A lone tyrosine, set on a helix beside a patch of methionine, leucine and proline side chains, marked the binding site on the target, a PylC N-terminal domain-containing protein.

Target sequence, possibly a single domain: MIVLITAASTAKAYQVKGTITAGEILLGDYEELPQVMINAGKMIILPSPKSAAYIHEMLALCLDKNITVIYPLRNIEMQLLKEAQLLYDEYGININYVADGL

Starting minibinder, 75 residues: MNRREQEETAAELLGLYFNSEQEVADLGMTDAEIEVLSRFMVKLFPDFIGRPLTPGESASVLDIFKAYFTRVRDA

This is the structural model for those sequences.
């Protein structure tokens, strides 16, 4: 089980990471991330939520990386993924929402 | 924020980010990579303390992270 946490350029991502007890954690962001962490496979560049194809691009990424759980931390990410809930459910990808998005 | 408080907060942030010093050592970072990662960690610091860092605090916290990563790499 691979869990994706977004907004890895923010402290909230690491606070959320600290609450997860099961699975392998992958941290991601569409904003700039340190290359050494990307090269080590601990971080991943994500599609921008401003892309017209965000929902499809994120789905393809999840399937490519075997991600089955997403924690979208930015409000815009949560908004977009809520619109795609049924699609992601069809592919067995769970989306866990936080109460206080960025 | 004094040096001791900076070191304590940096240790908390590092513990959220890495599970062990071995994980950090396994990255095999160059000095340039340590600089980049340390600056990334400094960028996260304001969220943990609830305010921006002063320029002096930023320089001090950067030194703390760079010293940590260098020590663990070279251990």
């Amino acid at each position: 089980m691979i869990v994706l946490i977004t907004a890895a350029s923010t402290a909230k991502a690491y606070q959320v990471k600290g609450t997860i007890t099961a699975g392998e954690i992958l941290l991601g962001d569409y904003e700039e991330l340190p290359q050494v962490m990307i090269n080590a496979g601990k971080m991943i560049i994500l599609p921008s939520p401003k892309s017209a194809a965000y929902i499809h691009e994120m789905l393809a990424l999840c399937l490519d990386k075997n991600i089955t759980v997403i924690y979208p931390l930015r409000n815009i990410e949560m908004q977009l993924l809520k619109e795609a809930q049924l699609l992601y459910d069809e592919y067995g990808i769970n989306i866990n929402y936080v109460a206080d998005g960025l | 924020m004094n040096r001791r408080e900076q070191e304590e907060t940096a240790a908390e942030l590092l513990g959220l980010y890495f599970n062990s010093e071995q994980e950090v050592a396994d990255l095999g970072m160059t000095d340039a990579e340590i600089e980049v990662l340390s600056r990334f960690m400094v960028k996260l610091f304001p969220d943990f303390i609830g305010r921006p860092l002063t320029p002096g605090e930023s320089a001090s916290v950067l030194d703390i992270f760079k010293a940590y990563f260098t020590r663990v790499r070279d251990a």

Binding was never measured, and all structures and effects described here were computed predictions.

Design 1 changed N to E at position 19, M to Y at position 29 and F to S at position 48. The old residues had, respectively, grazed target K17, rested on target V36 and covered target A11. Predicted binding was greatly reduced. E19 found no steady partner, while Y29 and S48 only brushed theirs, losses that apparently outweighed new packing by binder Y17 and L37.

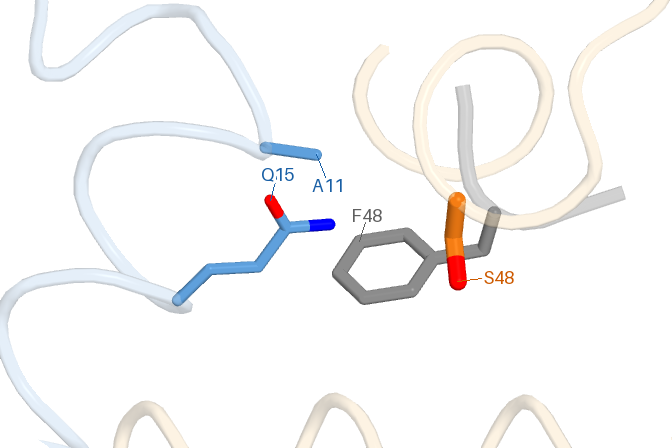
F to S at position 48 near target A11 and Q15, with the old side chain gray, the new one orange and target residues blue. In every panel, a dashed line is a polar contact in that particular model; only those that persist from model to model count as bonds in the text.

Design 2 changed L to V at position 37 and D to M at position 47, where the third helix met target P34 and A11. It was far inferior by the score to the start. M47 still lay against target A11, but V37 hardly reached P34, so shortened reach or the lost charge may have mattered.

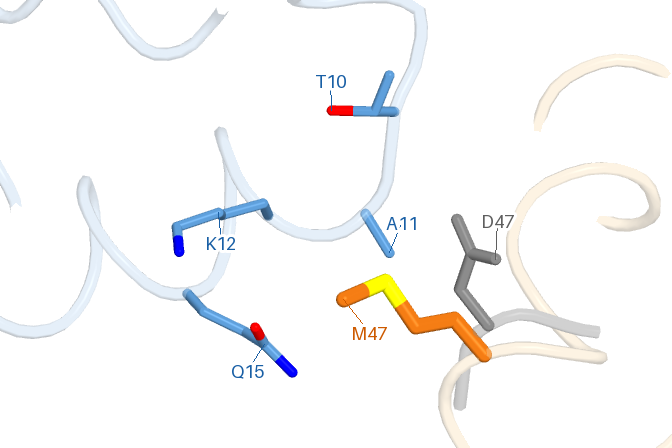
D to M at position 47, with target T10, A11, K12 and Q15.

Design 3 combined F to I at position 40 with L to F at position 44. On the third helix, F40 had nestled among target S9, L33, P34 and M43, and L44 against T10 and Y14. The pair was predicted to weaken binding sharply. I40 kept only target P34, and the wider reach of F44 seemed unable to compensate.

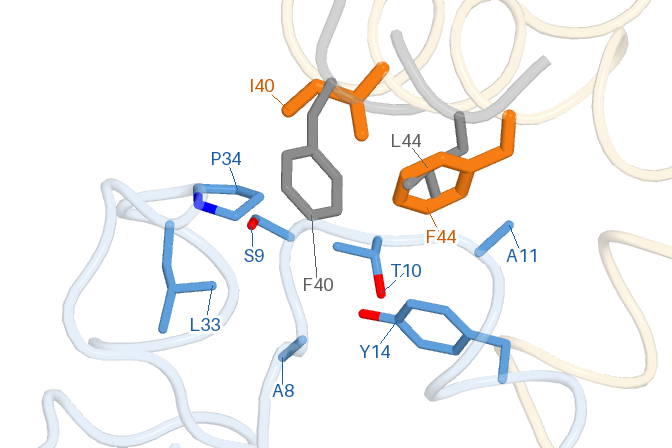
F to I at position 40 and L to F at position 44, with target Y14 and P34.

Design 4 joined F to I at position 40 with L to V at position 16 and Y to Q at position 17. In the first helix, L16 had made a backbone hydrogen bond to target K17, and Y17 had leaned on target Y14. A much weaker binder was expected. No reliable pose emerged, perhaps because aromatic contacts were removed from both helices.

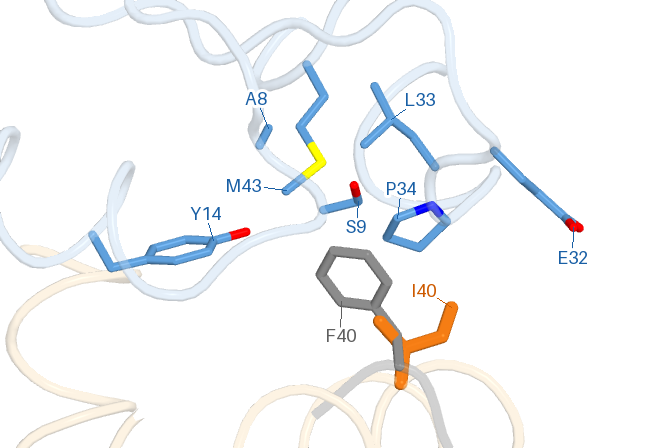
F to I at position 40, with target S9, L33, P34 and M43.

Design 5 changed E to R at position 33 and F to I at position 48, which had touched target V36 and A11. Predicted binding fell steeply. R33 kept its contact, but I48 merely skimmed the surface and binder F40 lost target L33, suggesting a less well seated third helix.

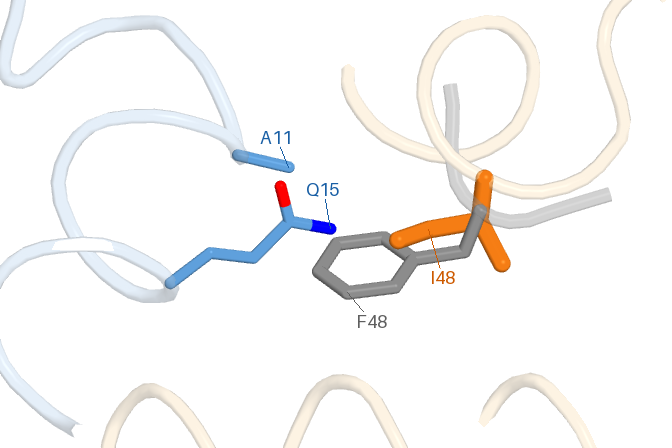
F to I at position 48, with target A11 and Q15.

Design 6 changed L to K at position 16, Y to W at position 17 and F to Y at position 48, whose partners had been target K17, Y14 and A11. Predicted binding improved, and all three substitutions were carried forward in the best design so far. W17 stretched from target Y14 to M37 and M43, K16 added packing on Y14, and Y48 made only light contact. The larger indole plausibly helped by covering the hydrophobic methionines, although its effect was not isolated.

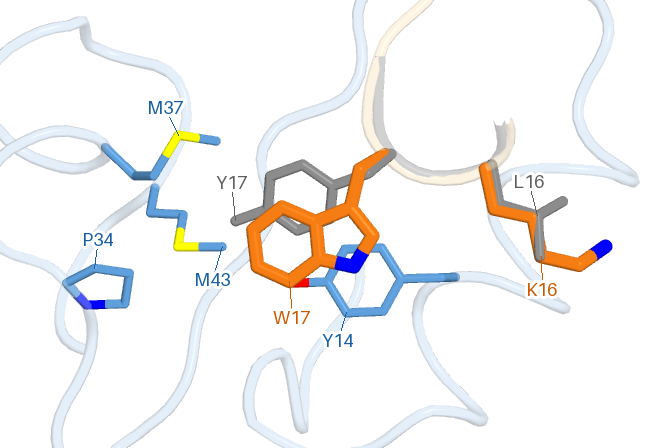
Y to W at position 17 and L to K at position 16, with target Y14, M37 and M43.

Design 7 changed M to F at position 29 and E to M at position 33, both previously against target V36. It was far inferior by the score to design 6. The binder could not be placed with confidence, leaving no contacts to explain the result.

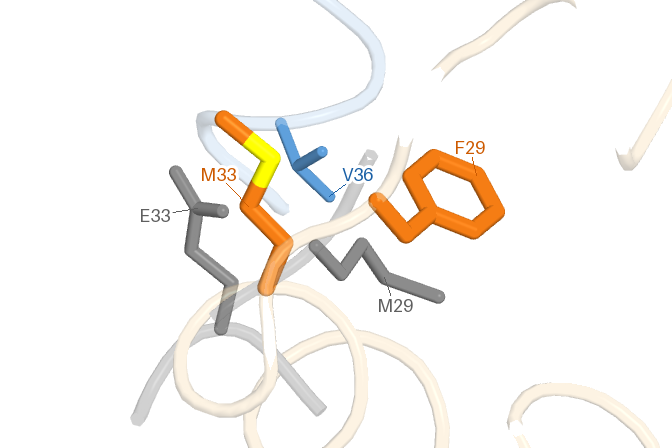
M to F at position 29 and E to M at position 33, with target V36.

Design 8 changed W to K at position 17, F to V at position 18 and L to H at position 44. Together, the old residues had covered target S9, T10, Y14, M37 and M43. The set was predicted to be strongly deleterious. Its pose was uncertain, possibly because charged or polar groups suited this largely nonpolar patch poorly.

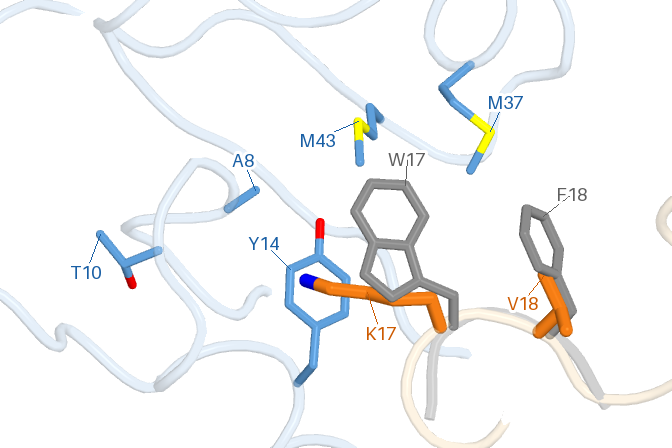
W to K at position 17 and F to V at position 18, laid onto the earlier pose near target Y14, M37 and M43.

Design 9 changed L to S at position 27, F to L at position 40 and Y to F at position 48. Binder L27 had met target K42, F40 had met target S9, L33 and P34, and Y48 had grazed target A11 and Q15. Much weaker binding was predicted, with no dependable pose. Since F48 had been compatible with the starting pose, the smaller residues at 27 and 40 were the likelier causes.

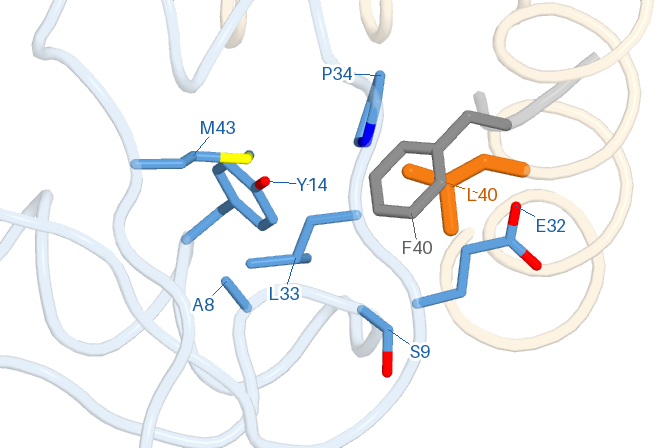
F to L at position 40, with target S9, L33 and P34.

Design 10 changed E to Q at position 23, V to A at position 36 and L to A at position 44. Binder E23 had formed a salt bridge with target K42, binder V36 had touched target P34, and L44 had covered target S9, T10 and Y14. Predicted binding was reduced. Only faint contacts survived at these positions, as might follow from removing a charge and trimming hydrophobic side chains.

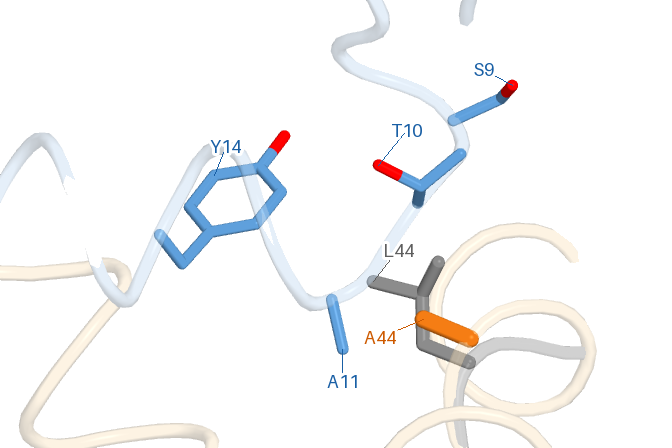
L to A at position 44, with target S9, T10, A11 and Y14.

Design 11 changed K to L at position 16 and P to A at position 46. K16 had engaged target Y14 and K17, whereas P46 had no lasting contact. It was superior by the score and, with both substitutions, became the best design so far. L16 lay against target Y14 and Q15. W17 gained target L27 and a backbone hydrogen bond to target K17, and D47 hydrogen-bonded to the backbone of target A11. A46 stayed off the interface, but removing proline, which interrupts helical hydrogen bonding, may have steadied the third helix.

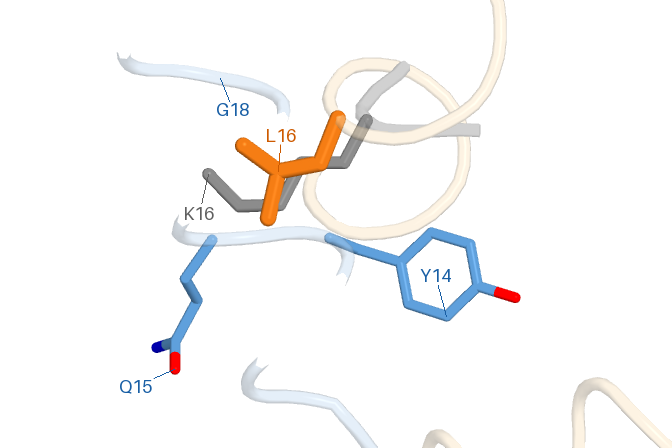
K to L at position 16, with target Y14, Q15 and G18.

Design 12 changed L to H at position 16 and W to L at position 17, both beside target Y14, and M to K at position 29, beside target V36. It was expected to be a weaker binder than design 11. H16 and L17 held only target Y14, and K29 had no stable contact, so lost hydrophobic coverage was a likely cause.

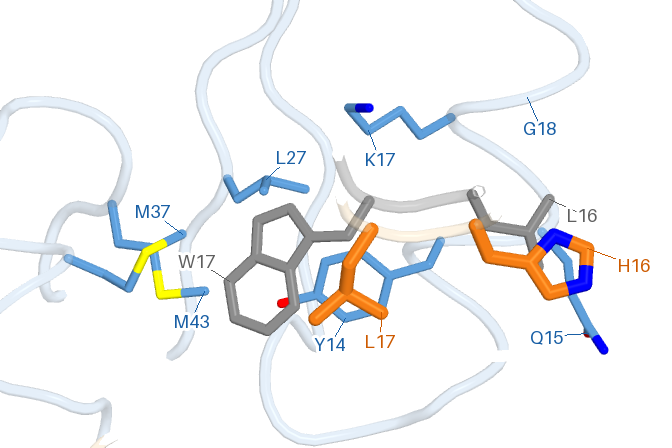
W to L at position 17 and L to H at position 16, with target Y14, Q15 and M37.

Design 13 changed F to Y at position 18, D to I at position 47 and Y to H at position 48. F18 had touched target M37, D47 target T10 and A11, and Y48 target A11 and Q15. Predicted binding dropped substantially. Y18 left the methionine, perhaps because its hydroxyl fitted poorly there, I47 could not replace aspartate's hydrogen bond, and H48 retained only target A11.

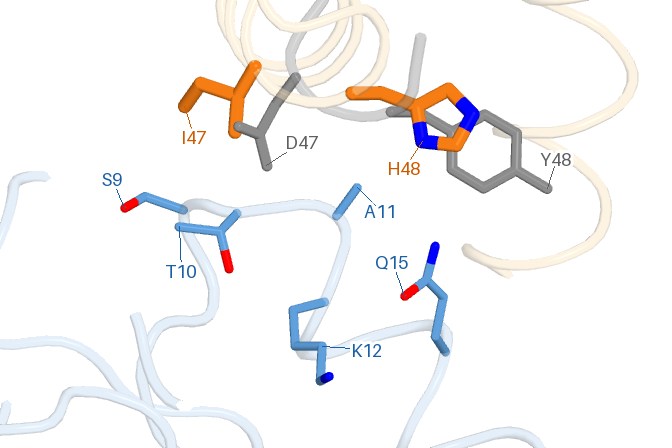
D to I at position 47 and Y to H at position 48, with target T10, A11 and Q15.

Design 14 changed F to L at position 40 and L to M at position 44, neighbours over target S9. It was far inferior by the score. M44 kept leucine's partners and added target A11, but L40 held only target P34, pointing to the missing ring as the probable cost.

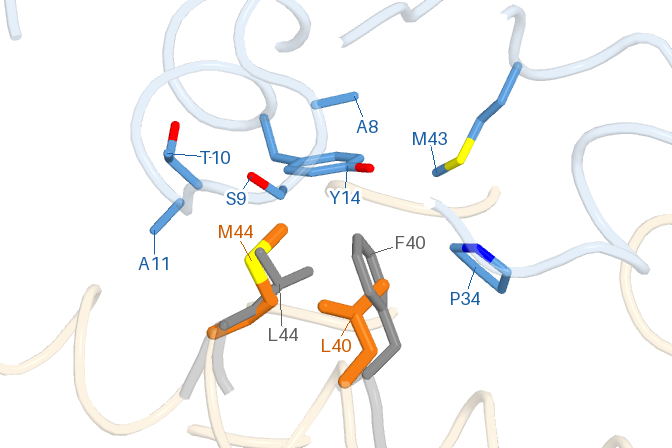
F to L at position 40 and L to M at position 44, with target S9, Y14 and P34.

Design 15 changed L to Q at position 27, previously against target M37 and K42, and F to V at position 40, previously spanning target S9, L33, P34 and M43. These were predicted to weaken binding greatly. Q27 only brushed target V36 and A40, and V40 reached just P34, suggesting that neither filled the vacated space.

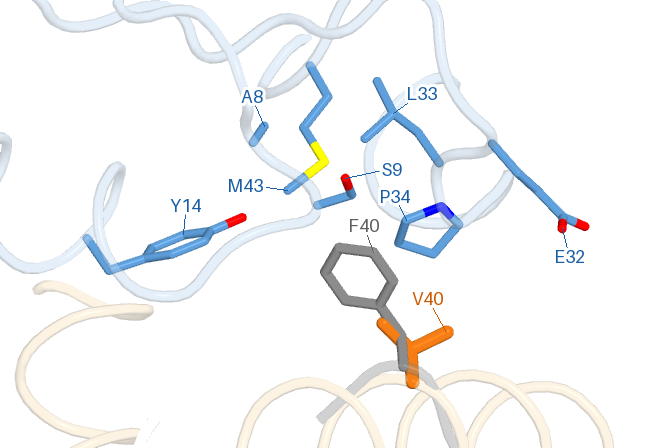
F to V at position 40, with target S9, L33, P34 and M43.

Design 16 changed L to D at position 27 and L to I at position 37. The first leucine had touched target M37 and K42, the second target P34. A far weaker binder was expected. D27 made no steady contact and the first helix lost interactions, although I37 spread further and binder K43 gained a salt bridge with target E31. A carboxylate was probably ill suited to covering methionine.

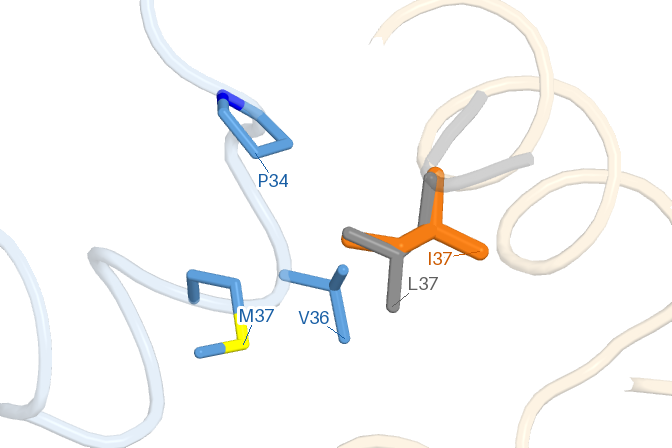
L to I at position 37, with target P34, V36 and M37.

Design 17 changed L to I at position 16, W to Y at position 17 and L to K at position 44, all around target Y14. The combination was predicted to be highly deleterious. Y17 and K44 hydrogen-bonded to the backbone of target S9, the pose shifted, and F40 lost target L33 and M43. The polar bonds apparently did not repay the lost packing.

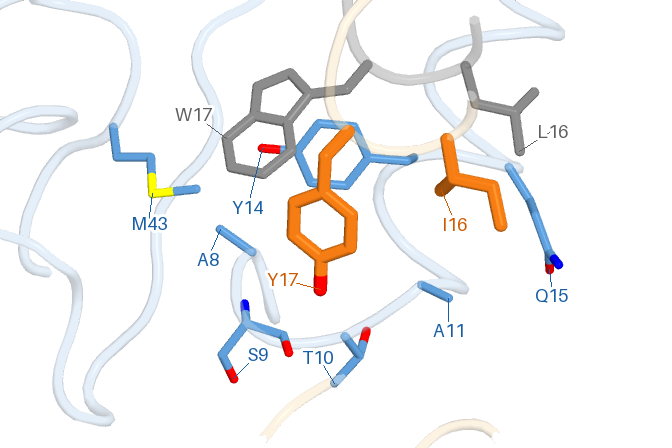
W to Y at position 17 and L to I at position 16, with target S9, A11 and Y14.

Design 18 changed E to W at position 23, the partner of target K42, along with F to L at position 40 and L to W at position 44, both over target S9. Predicted binding was much reduced, and no trustworthy pose was found. The lost salt bridge, the missing ring at 40 or crowding at 44 could each have contributed.

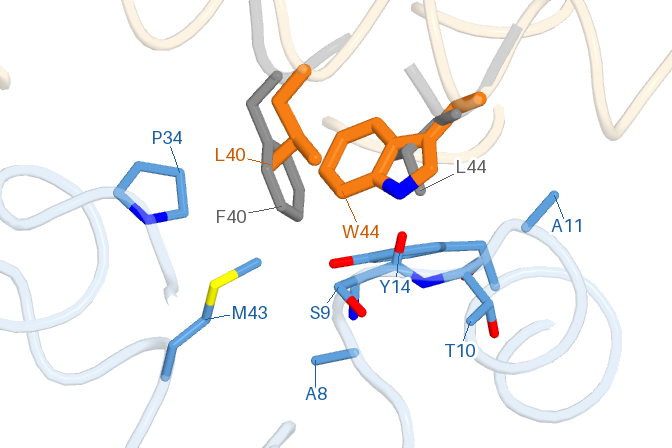
L to W at position 44 and F to L at position 40, with target S9, Y14 and P34.

Design 19 changed W to L at position 17 and Y to I at position 48. W17 had spanned target Y14, L27, M37 and M43, and Y48 target A11 and Q15. Predicted binding was essentially unchanged, and the substitutions were not kept. L17 retained only target Y14 and I48 only target A11, so the contacts did not explain this tolerance.

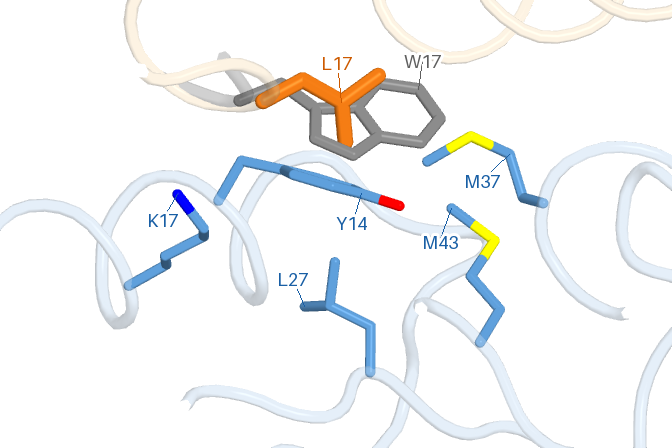
W to L at position 17, with target Y14, L27, M37 and M43.

Design 11 was the best overall, with a confidently modelled interface, and was far superior by the score to the start. Its net substitutions were Y to W at position 17, P to A at position 46 and F to Y at position 48.

Final sequence: MNRREQEETAAELLGLWFNSEQEVADLGMTDAEIEVLSRFMVKLFADYIGRPLTPGESASVLDIFKAYFTRVRDA

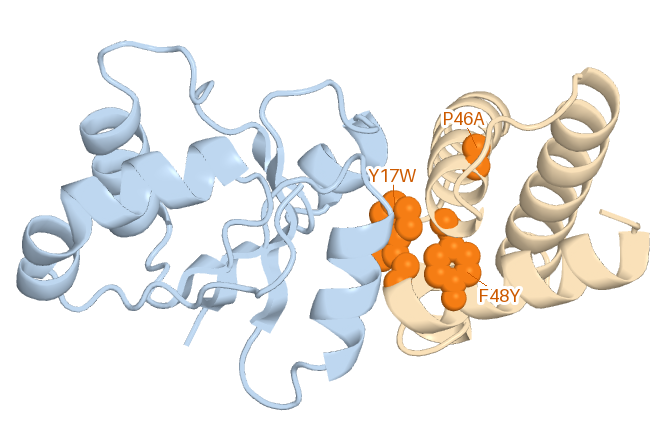
The final complex, with the target pale blue, the binder pale orange and side chains differing from the start as orange spheres.

Because substitutions always came in groups, each position's preference remained an inference. The predictions most consistently favored phenylalanine at binder position 40, over target S9, L33, P34 and M43. They also favored leucines at binder positions 16 and 44 around target Y14, nonpolar side chains at 18, 27, 29 and 37 against target P34, V36 and M37, and helix-friendly alanine at 46. Acidic residues suited position 23, opposite target K42, and position 47, by the backbone of target A11. Aromatics served at 17 and 48, though leucine and isoleucine together did about as well. The choices to avoid, by these predictions, were smaller aliphatic residues at 40, polar ones at 27 or 44, and removal of the acids at 23 and 47.